Q: The target is the Filamentation induced by cAMP protein Fic-like C-terminal domain-containing protein from Eubacteriales.

Its sequence, possibly a single domain, is: MLSQIDKSLDDISIQVSESDAYISEAIKKLLEVMEYDIPYTSKILMEKLGLKSKEGFRRNYLRPAIDMNLICMTIPDKPNSRNQRYVKV

The starting nanobody, numbered sequentially along the chain, is: QVQLVESGGGLVQAGGSLRLSCAVSGRTRGLNVVGWFRQAPGKEREFVAGIYKPTDTTYVADSAKGRFTISRDNAKNSVYLQMDSLKPEDTALYYCAAGRFSSRPISDVWGDMDYWGQGTQVTVSS

In silico complex, binder last:
């Protein structure tokens, strides 16, 4: 419990200033609706964020968070799998 | 930086068991896969077993299936290789390595690990 909170706060507290540490508002919102080590579908995450556009979700939330190593796919070798889930790390 | 330190190697009779440990320390963000590899004299280094940390999905080479088990302890940031029913053919220097598995075949990952330990010798006598 405490380690998850500490890890999340460390990742989020670097909001603006250093280019390598910047986390967008979209990514912050995504991380806020996810608990560590729980796999989520795109549908559930979009519902939690109030989003309707799959493309907007992928472009502005999902792809950037994966690229920053803040979340991971459960099936990385099949990015478009219908069984794909995402885990906050 | 990232450090991997192997331990648990040694001399054992055929049929015996050993448990190898890999302690991972340093800046490990983004390193979501750990693997065990081995290299016998005069041979190329080969994959033995690996684990994808986000899902604890394990992978074991055909030569080790049913005999070796990979596991991890997240609290200790350590990965283990339990080796049972050891054979003289398992004699090798065993390495731990860490890397990133994302949007590519897992076979490419084993060929492209980012950080390597120094290795621990396993010797199986007949």
């Amino acid at each position: 419990m405490l380690s998850q909170i500490d890890k999340s706060l460390d990742d989020i507290s670097i909001q603006v200033s250093e280019s390598d540490a910047y986390i967008s508002e979209a990514i912050k919102k995504l991380l806020e609706v996810m608990e560590y080590d729980i796999p989520y579908t795109s549908k559930i995450l979009m519902e939690k964020l109030g989003l309707k556009s799959k493309e907007g979700f992928r472009r502005n939330y999902l792809r950037p968070a994966i690229d920053m190593n803040l979340i991971c796919m459960t099936i990385p070798d099949k990015p478009n799998s219908r069984n794909q889930r995402y885990v906050k790390v | 930086q990232v450090q991997l330190v192997e331990s648990g190697g040694g001399l054992v009779q055929a049929g015996g068991s050993l448990r190898l440990s890999c302690a991972v320390s340093g800046r490990t963000r983004g390193l979501n896969v750990v693997g065990w590899f081995r290299q016998a004299p005069g041979k190329e280094r080969e994959f033995v077993a690996g684990i994808y940390k986000p899902t604890d999905t394990t992978y074991v080479a055909d030569s080790a299936k049913g005999r070796f088990t990979i596991s991890r302890d997240n609290a200790k940031n350590s990965v283990y290789l339990q080796m049972d029913s050891l054979k003289p053919e398992d004699t090798a220097l065993y390495y731990c390595a860490a890397g990133r598995f994302s949007s590519r075949p897992i076979s490419d990952v084993w060929g492209d690990m980012d950080y390597w330990g120094q290795g621990t010798q396993v010797t199986v006598s007949s």

A: Every structure and outcome here is a prediction, and none comes from measurement.

Q: What happens on changing the binder's aspartate 56 to glycine and serine 102 to proline?

A: The variant ranks lower than the starting design, which remains the parent. Asp56 in CDR2 has no lasting contact, while Ser102 in CDR3 only grazes the target's Ile66, Met73 and Pro76. The variant cannot be placed reliably on the target. Both substitutions alter backbone flexibility and may disturb the loops.

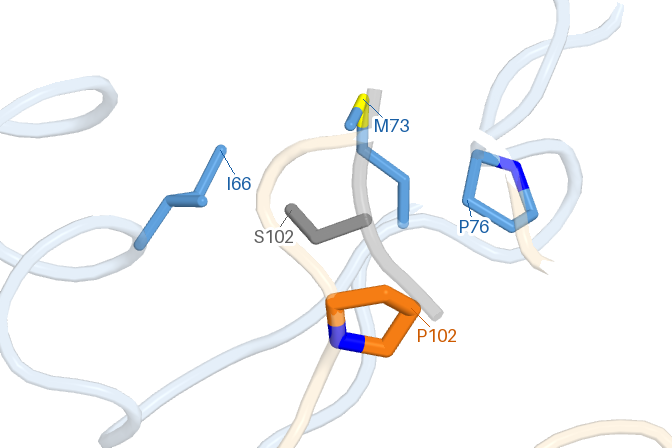
Serine 102 to proline, with the old side chain gray, the new one orange, and target residues Ile66, Met73 and Pro76 blue. These views use one predicted model apiece and draw its polar contacts as dashes; the discussion ignores those that don't recur across predictions.

Q: What about tyrosine 52 to aspartate with arginine 100 to tyrosine?

A: This pair is computed to be strongly unfavorable. In the parent, Tyr52 in CDR2 hydrogen-bonds to the backbone of the target's Met73 and rests against Thr74 and Pro76. Arg100 in CDR3 bonds to the target's Asn69 and the backbone of Ile66. No dependable binding arrangement emerges, plausibly because two anchors go at once.

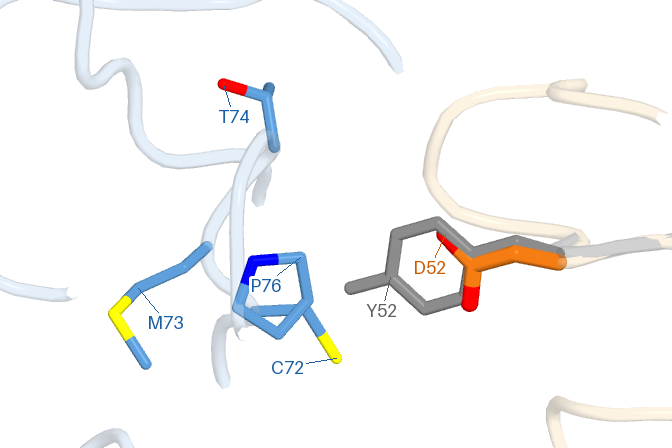
Tyrosine 52 to aspartate, overlaid on the parent's pose, beside target residues Cys72, Met73, Thr74 and Pro76.

Q: And tyrosine 52 to phenylalanine with arginine 104 to leucine?

A: It ranks far worse, and its position on the target is uncertain. Phenylalanine keeps the ring but lacks the hydroxyl that can bond to the target's Met73 backbone. Arg104 in CDR3 only brushes the target's Pro76 and Asp77, so the hydroxyl is the likelier cause, though it is not isolated.

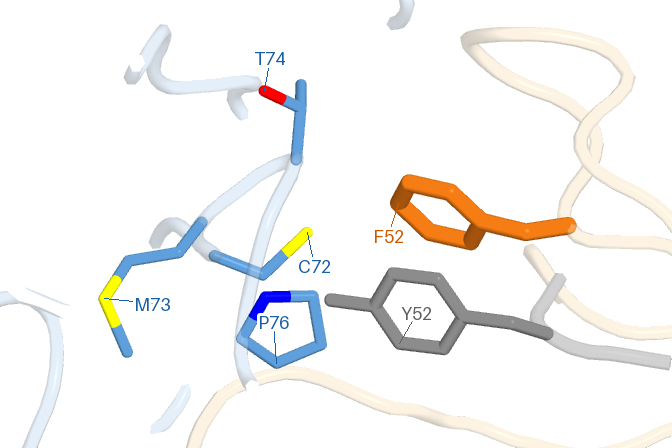
Tyrosine 52 to phenylalanine, beside target residues Cys72, Met73, Thr74 and Pro76.

Q: How do phenylalanine 101 to proline and proline 105 to phenylalanine fare in CDR3?

A: They are predicted to stabilize the complex, and this variant becomes the parent. Phe101 lies against the target's Pro76 and Asp77, whereas Pro101 just reaches Asn69. Position 105 goes from grazing the target's Asp77 to packing against Asp77 and Pro79, and proline is a good partner for an aromatic ring.

The binder also shifts. Its Arg100 trades both hydrogen bonds for packing against the target's Asn69, and its Ser103 loses a backbone bond to Pro76. Its Ser102 now packs against the target's Asp67 and bonds to that backbone. The gain may reflect this whole rearrangement.

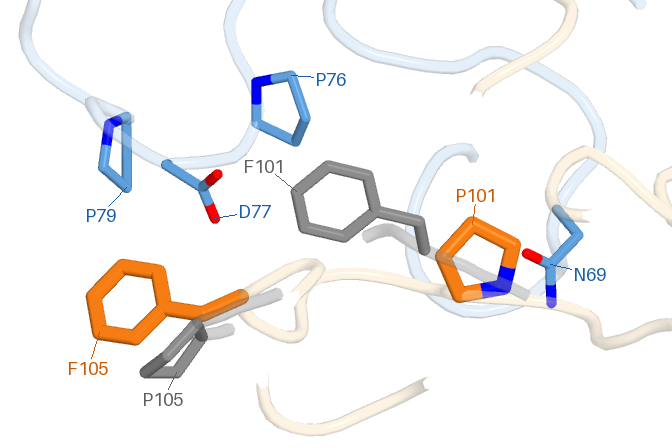
Proline 105 to phenylalanine and phenylalanine 101 to proline, with the old binder overlaid on the new pose, near target residues Asn69, Pro76, Asp77 and Pro79.

Q: What comes of serine 102 to glycine with serine 103 to alanine?

A: The variant comes out ahead in the prediction and is the new parent. Gly102 keeps a backbone hydrogen bond to the target's Asn69, but gives up serine's side-chain bond there and its contacts with Asp67. Position 103 loses a bond to the target's Asp67, leaving alanine to skim Arg63, Ile66, Asp67 and Met73. Lost bonds do not explain a gain; perhaps smaller residues let the loop settle more easily.

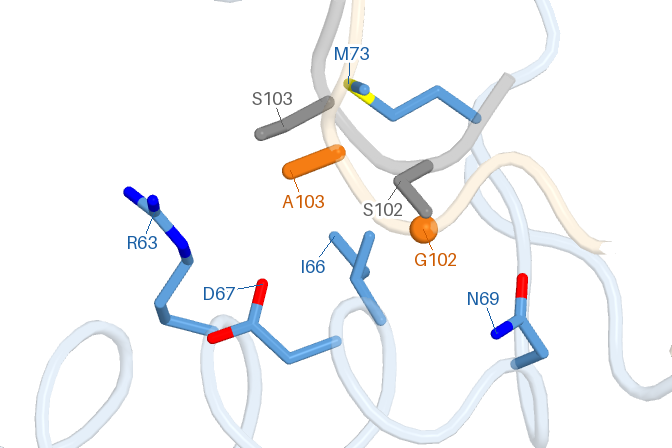
Serine 102 to glycine and serine 103 to alanine, near target residues Arg63, Ile66, Asp67, Asn69 and Met73.

Q: In CDR1, what about arginine 27 to lysine and asparagine 32 to serine?

A: This variant ranks far higher and takes over as the parent. Neither residue at 27 holds a steady contact, and both residues at 32 lightly touch the target's Cys72 and Val89. The binder's Arg29 even loses a hydrogen bond to the Val89 backbone. The contacts leave this large gain unexplained, and neither substitution can be credited alone.

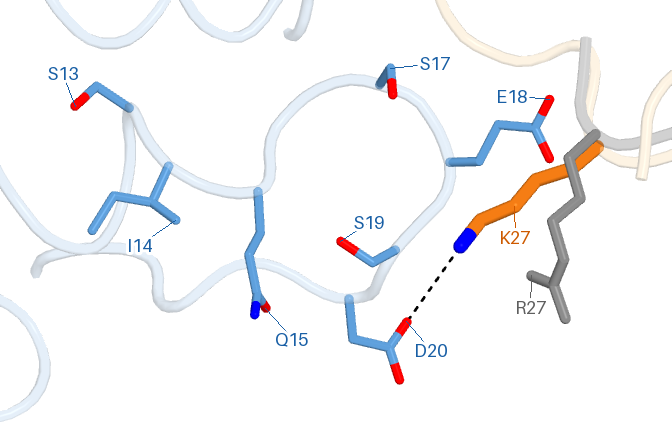
Arginine 27 to lysine, with target residues Ser13 to Gln15 and Ser17 to Asp20.

Q: What is the effect of serine 32 to methionine with phenylalanine 105 to leucine?

A: The pair is computed to be unfavorable, so the parent stays. Met32 packs against the target's Asn69, Cys72 and Val89, where serine makes little contact. Leu105 still meets the target's Asp77 and Pro79, and the binder's Tyr59 gains a hydrogen bond to Asp77. The added contacts do not account for the decline; leucine may fit less well than a flat ring, or methionine may be too bulky.

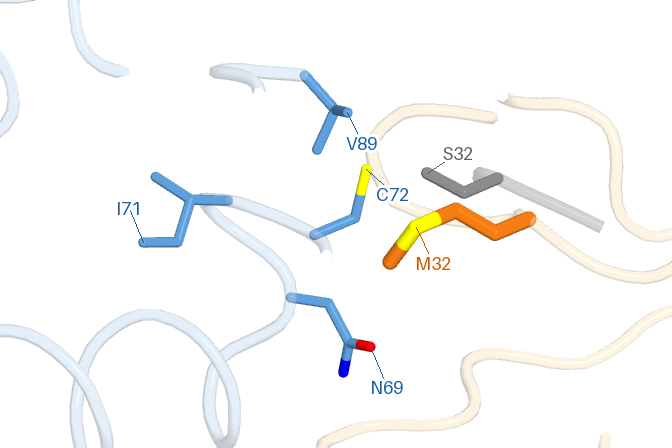
Serine 32 to methionine, beside target residues Asn69, Ile71, Cys72 and Val89.

Q: And proline 101 to glutamine with arginine 104 to aspartate?

A: It falls far behind in the prediction. Gln101, like proline, grazes the target's Asn69 and Cys72, while Asp104 loses arginine's faint contact with Pro76. The binder moves: its Arg29 leaves the target's Val89, and its Ile106 loses packing with Pro76 and a backbone bond to Asp77. Proline may brace the loop, and the new negative charge may be repelled by the target's Asp77.

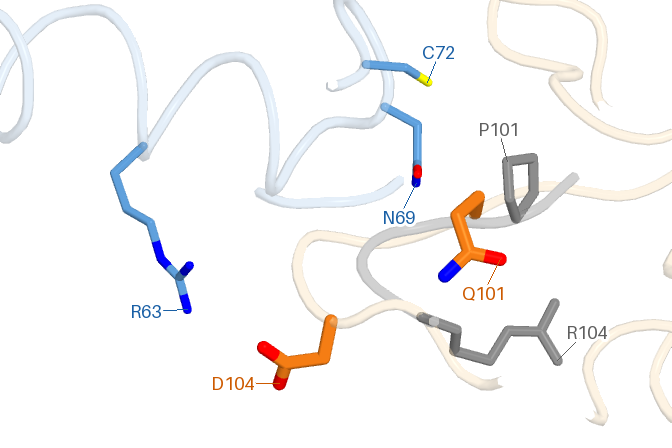
Proline 101 to glutamine and arginine 104 to aspartate, with target residues Arg63, Asn69 and Cys72.

Q: How does arginine 29 to tyrosine do alongside tyrosine 52 to threonine?

A: The combination is predicted to destabilize the complex greatly. The parent's Arg29 in CDR1 lies against the target's Tyr36 and Val89, and its Tyr52 engages Met73 and Pro76. The variant finds no convincing placement. Threonine is probably too short to reach the Met73 backbone, though losing arginine may also matter.

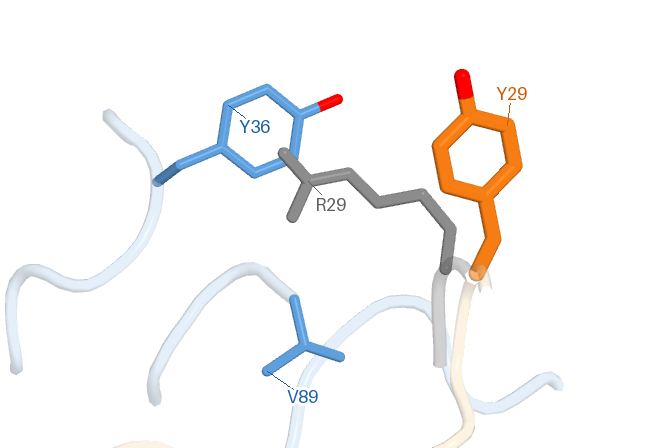
Arginine 29 to tyrosine, overlaid on the parent's pose, beside target residues Tyr36 and Val89.

Q: What about arginine 29 to phenylalanine with tyrosine 52 to phenylalanine?

A: This also ranks far lower, with no trustworthy model of the complex. Phenylalanine supplies neither arginine's flexible, charged chain beside the target's Tyr36 and Val89 nor a hydroxyl for Met73. Hydrophobic rings alone seem insufficient at this pair of positions.

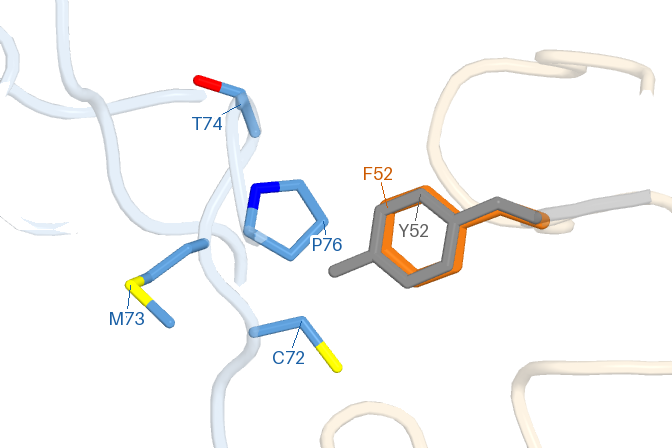
Tyrosine 52 to phenylalanine, overlaid on the parent's pose, with target residues Cys72, Met73, Thr74 and Pro76.

Q: What follows from threonine 55 to serine and glycine 102 to serine?

A: The variant ranks worse than the parent. Ser55 in CDR2 keeps threonine's packing against the target's Thr74 and adds a hydrogen bond to its backbone, while the binder's Tyr52 also gains contact with Thr74. Ser102 retains the backbone bond to the target's Asn69. These contacts offer no explanation, although the result fits a preference for glycine at 102.

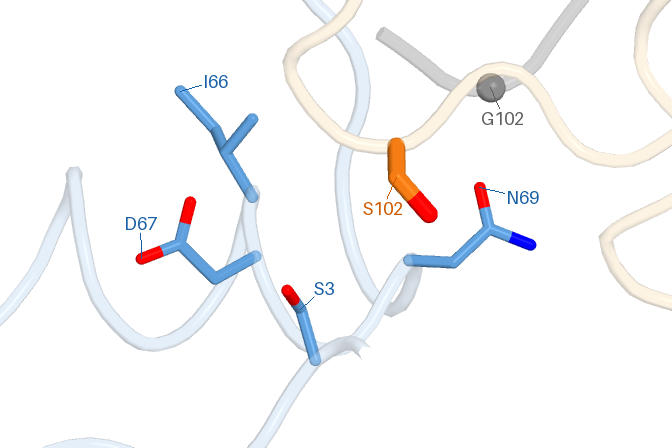
Glycine 102 to serine, with target residues Ser3, Ile66, Asp67 and Asn69.

Q: And glycine 30 to serine with proline 54 to leucine?

A: They are computed to be highly unfavorable. Gly30 in CDR1 skims the target's Asn69 and Val89, and Pro54 in CDR2 sits against Cys72. The variant's binding geometry is unresolved. Larger side chains may crowd this patch, or the loops may depend on the backbone shapes of glycine and proline.

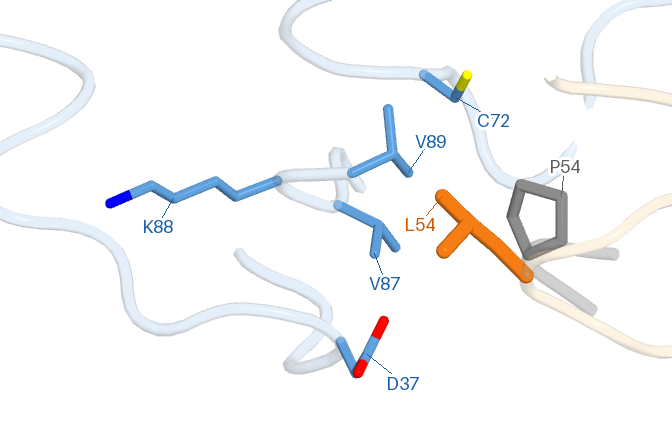
Proline 54 to leucine, overlaid on the parent's pose, near target residues Asp37, Cys72, Val87, Lys88 and Val89.

Q: How about glycine 102 to isoleucine with tyrosine 115 to lysine?

A: That variant comes out far behind in the prediction. Ile102 loses the backbone bond to the target's Asn69 and scarcely meets it. Position 115 in CDR3 has no stable contact either way. A new salt bridge from the binder's Arg29 to the target's Asp37 evidently does not compensate. A branched side chain may keep the loop from approaching Asn69.

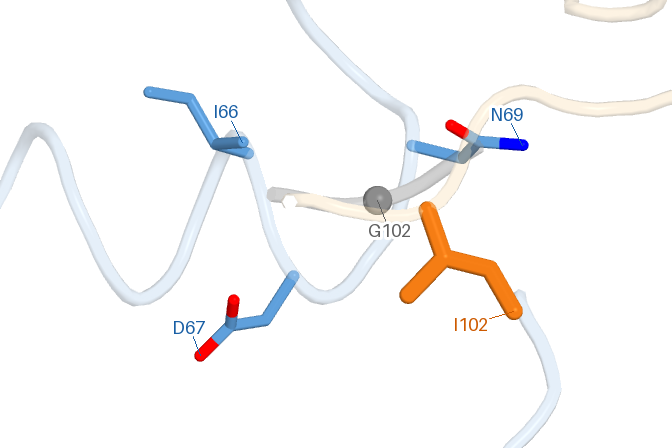
Glycine 102 to isoleucine, beside target residues Ile66, Asp67 and Asn69.

Q: What do lysine 27 to arginine and glycine 102 to proline do?

A: Together they are predicted to destabilize the complex markedly. Proline has no backbone amide hydrogen to donate, and position 102 exchanges its bond to the target's Asn69 for packing against Pro76. The binder repositions, its Pro101 settling against the target's Cys72 and its Ile106 leaving Pro76. Position 27 still lacks steady contact, but this reverses part of an earlier favorable pair and may contribute.

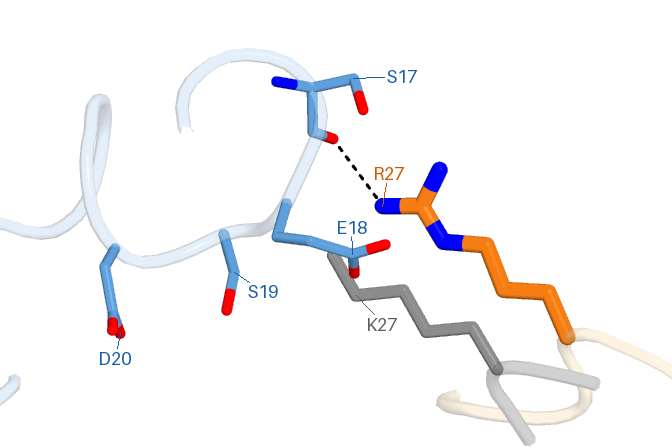
Lysine 27 to arginine, with target residues Ser17, Glu18, Ser19 and Asp20.

Q: And lysine 27 to tyrosine with arginine 29 to phenylalanine?

A: It ranks much lower. Tyr27 makes a glancing contact with the target's Ser19, and Phe29 lies against Leu70 instead of Tyr36 and Val89. Since the binder's Tyr52 is intact here, this suggests that Arg29 matters in its own right, though the substitution at 27 could share the cost.

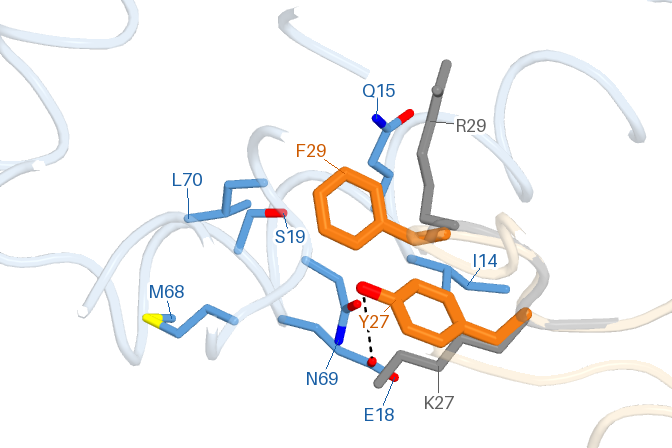
Arginine 29 to phenylalanine and lysine 27 to tyrosine, with the old binder overlaid on the new pose, near target residues including Ser19, Asn69 and Leu70.

Q: What happens with serine 32 to glutamine and tyrosine 52 to methionine?

A: The result is computed to be very unfavorable. Gln32 packs more fully than serine against the target's Cys72 and Val89. Met52 lies against the target's Thr74 and Pro76 but makes no bond to Met73. The binder's Pro54 moves from the target's Cys72 to Val87, and its Gly102 loses the bond to Asn69. Extra packing seems a poor replacement for those hydrogen bonds.

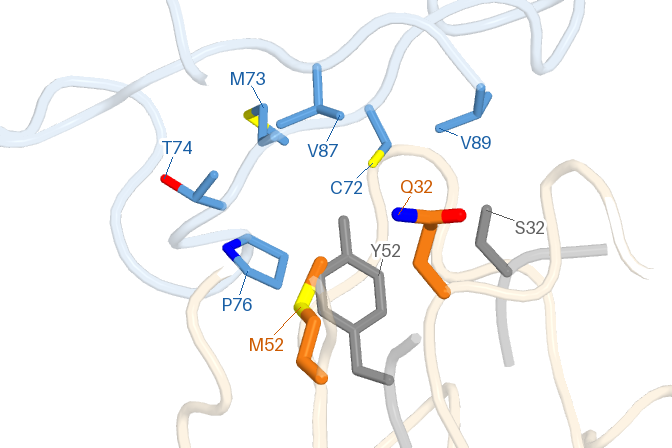
Tyrosine 52 to methionine and serine 32 to glutamine, with target residues Cys72, Met73, Thr74, Pro76, Val87 and Val89.

Q: Which design ranks highest overall?

A: It is the parent carrying Lys27, Ser32, Pro101, Gly102, Ala103 and Phe105. It ranks far better than the start, and its interface is predicted with confidence.

Its sequence is: QVQLVESGGGLVQAGGSLRLSCAVSGKTRGLSVVGWFRQAPGKEREFVAGIYKPTDTTYVADSAKGRFTISRDNAKNSVYLQMDSLKPEDTALYYCAAGRPGARFISDVWGDMDYWGQGTQVTVSS

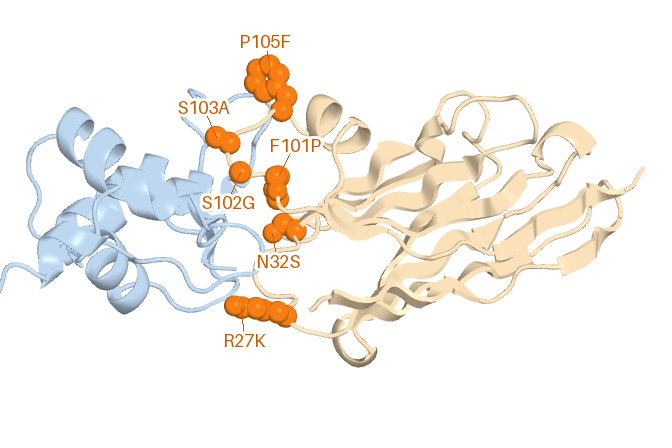
The whole final complex, with the target pale blue, the binder pale orange and the side chains that differ from the start as orange spheres.

Q: What does this target want from a binder?

A: The predictions favor a binder that covers the target's strand and loop from Cys72 to Pro79. In CDR2, they favor tyrosine at 52, offering a hydroxyl to the target's Met73 backbone and a ring to Pro76. Beside it, the compact Pro54 and Thr55 meet the target's Cys72 and Thr74.

In CDR3, they favor proline at 101, glycine at 102 and a small residue at 103, with Arg100 and the Gly102 backbone engaging the target's Asn69. An aromatic residue at 105 covers the target's Asp77 and Pro79, while the binder's Ile106 packs against Pro76 and Asp77 and bonds to Asp77 through its own backbone. In CDR1, they favor Arg29 against the target's Tyr36 and Val89, along with the pairing of Lys27 and Ser32.

Variants that replace Tyr52, put an aromatic residue at 29, or enlarge Ser32 or Gly102 all rank lower, as do those with Leu54 or Asp104. Because the substitutions come in pairs, each single-position preference is an inference. Added contacts alone are a poor guide to predicted binding here.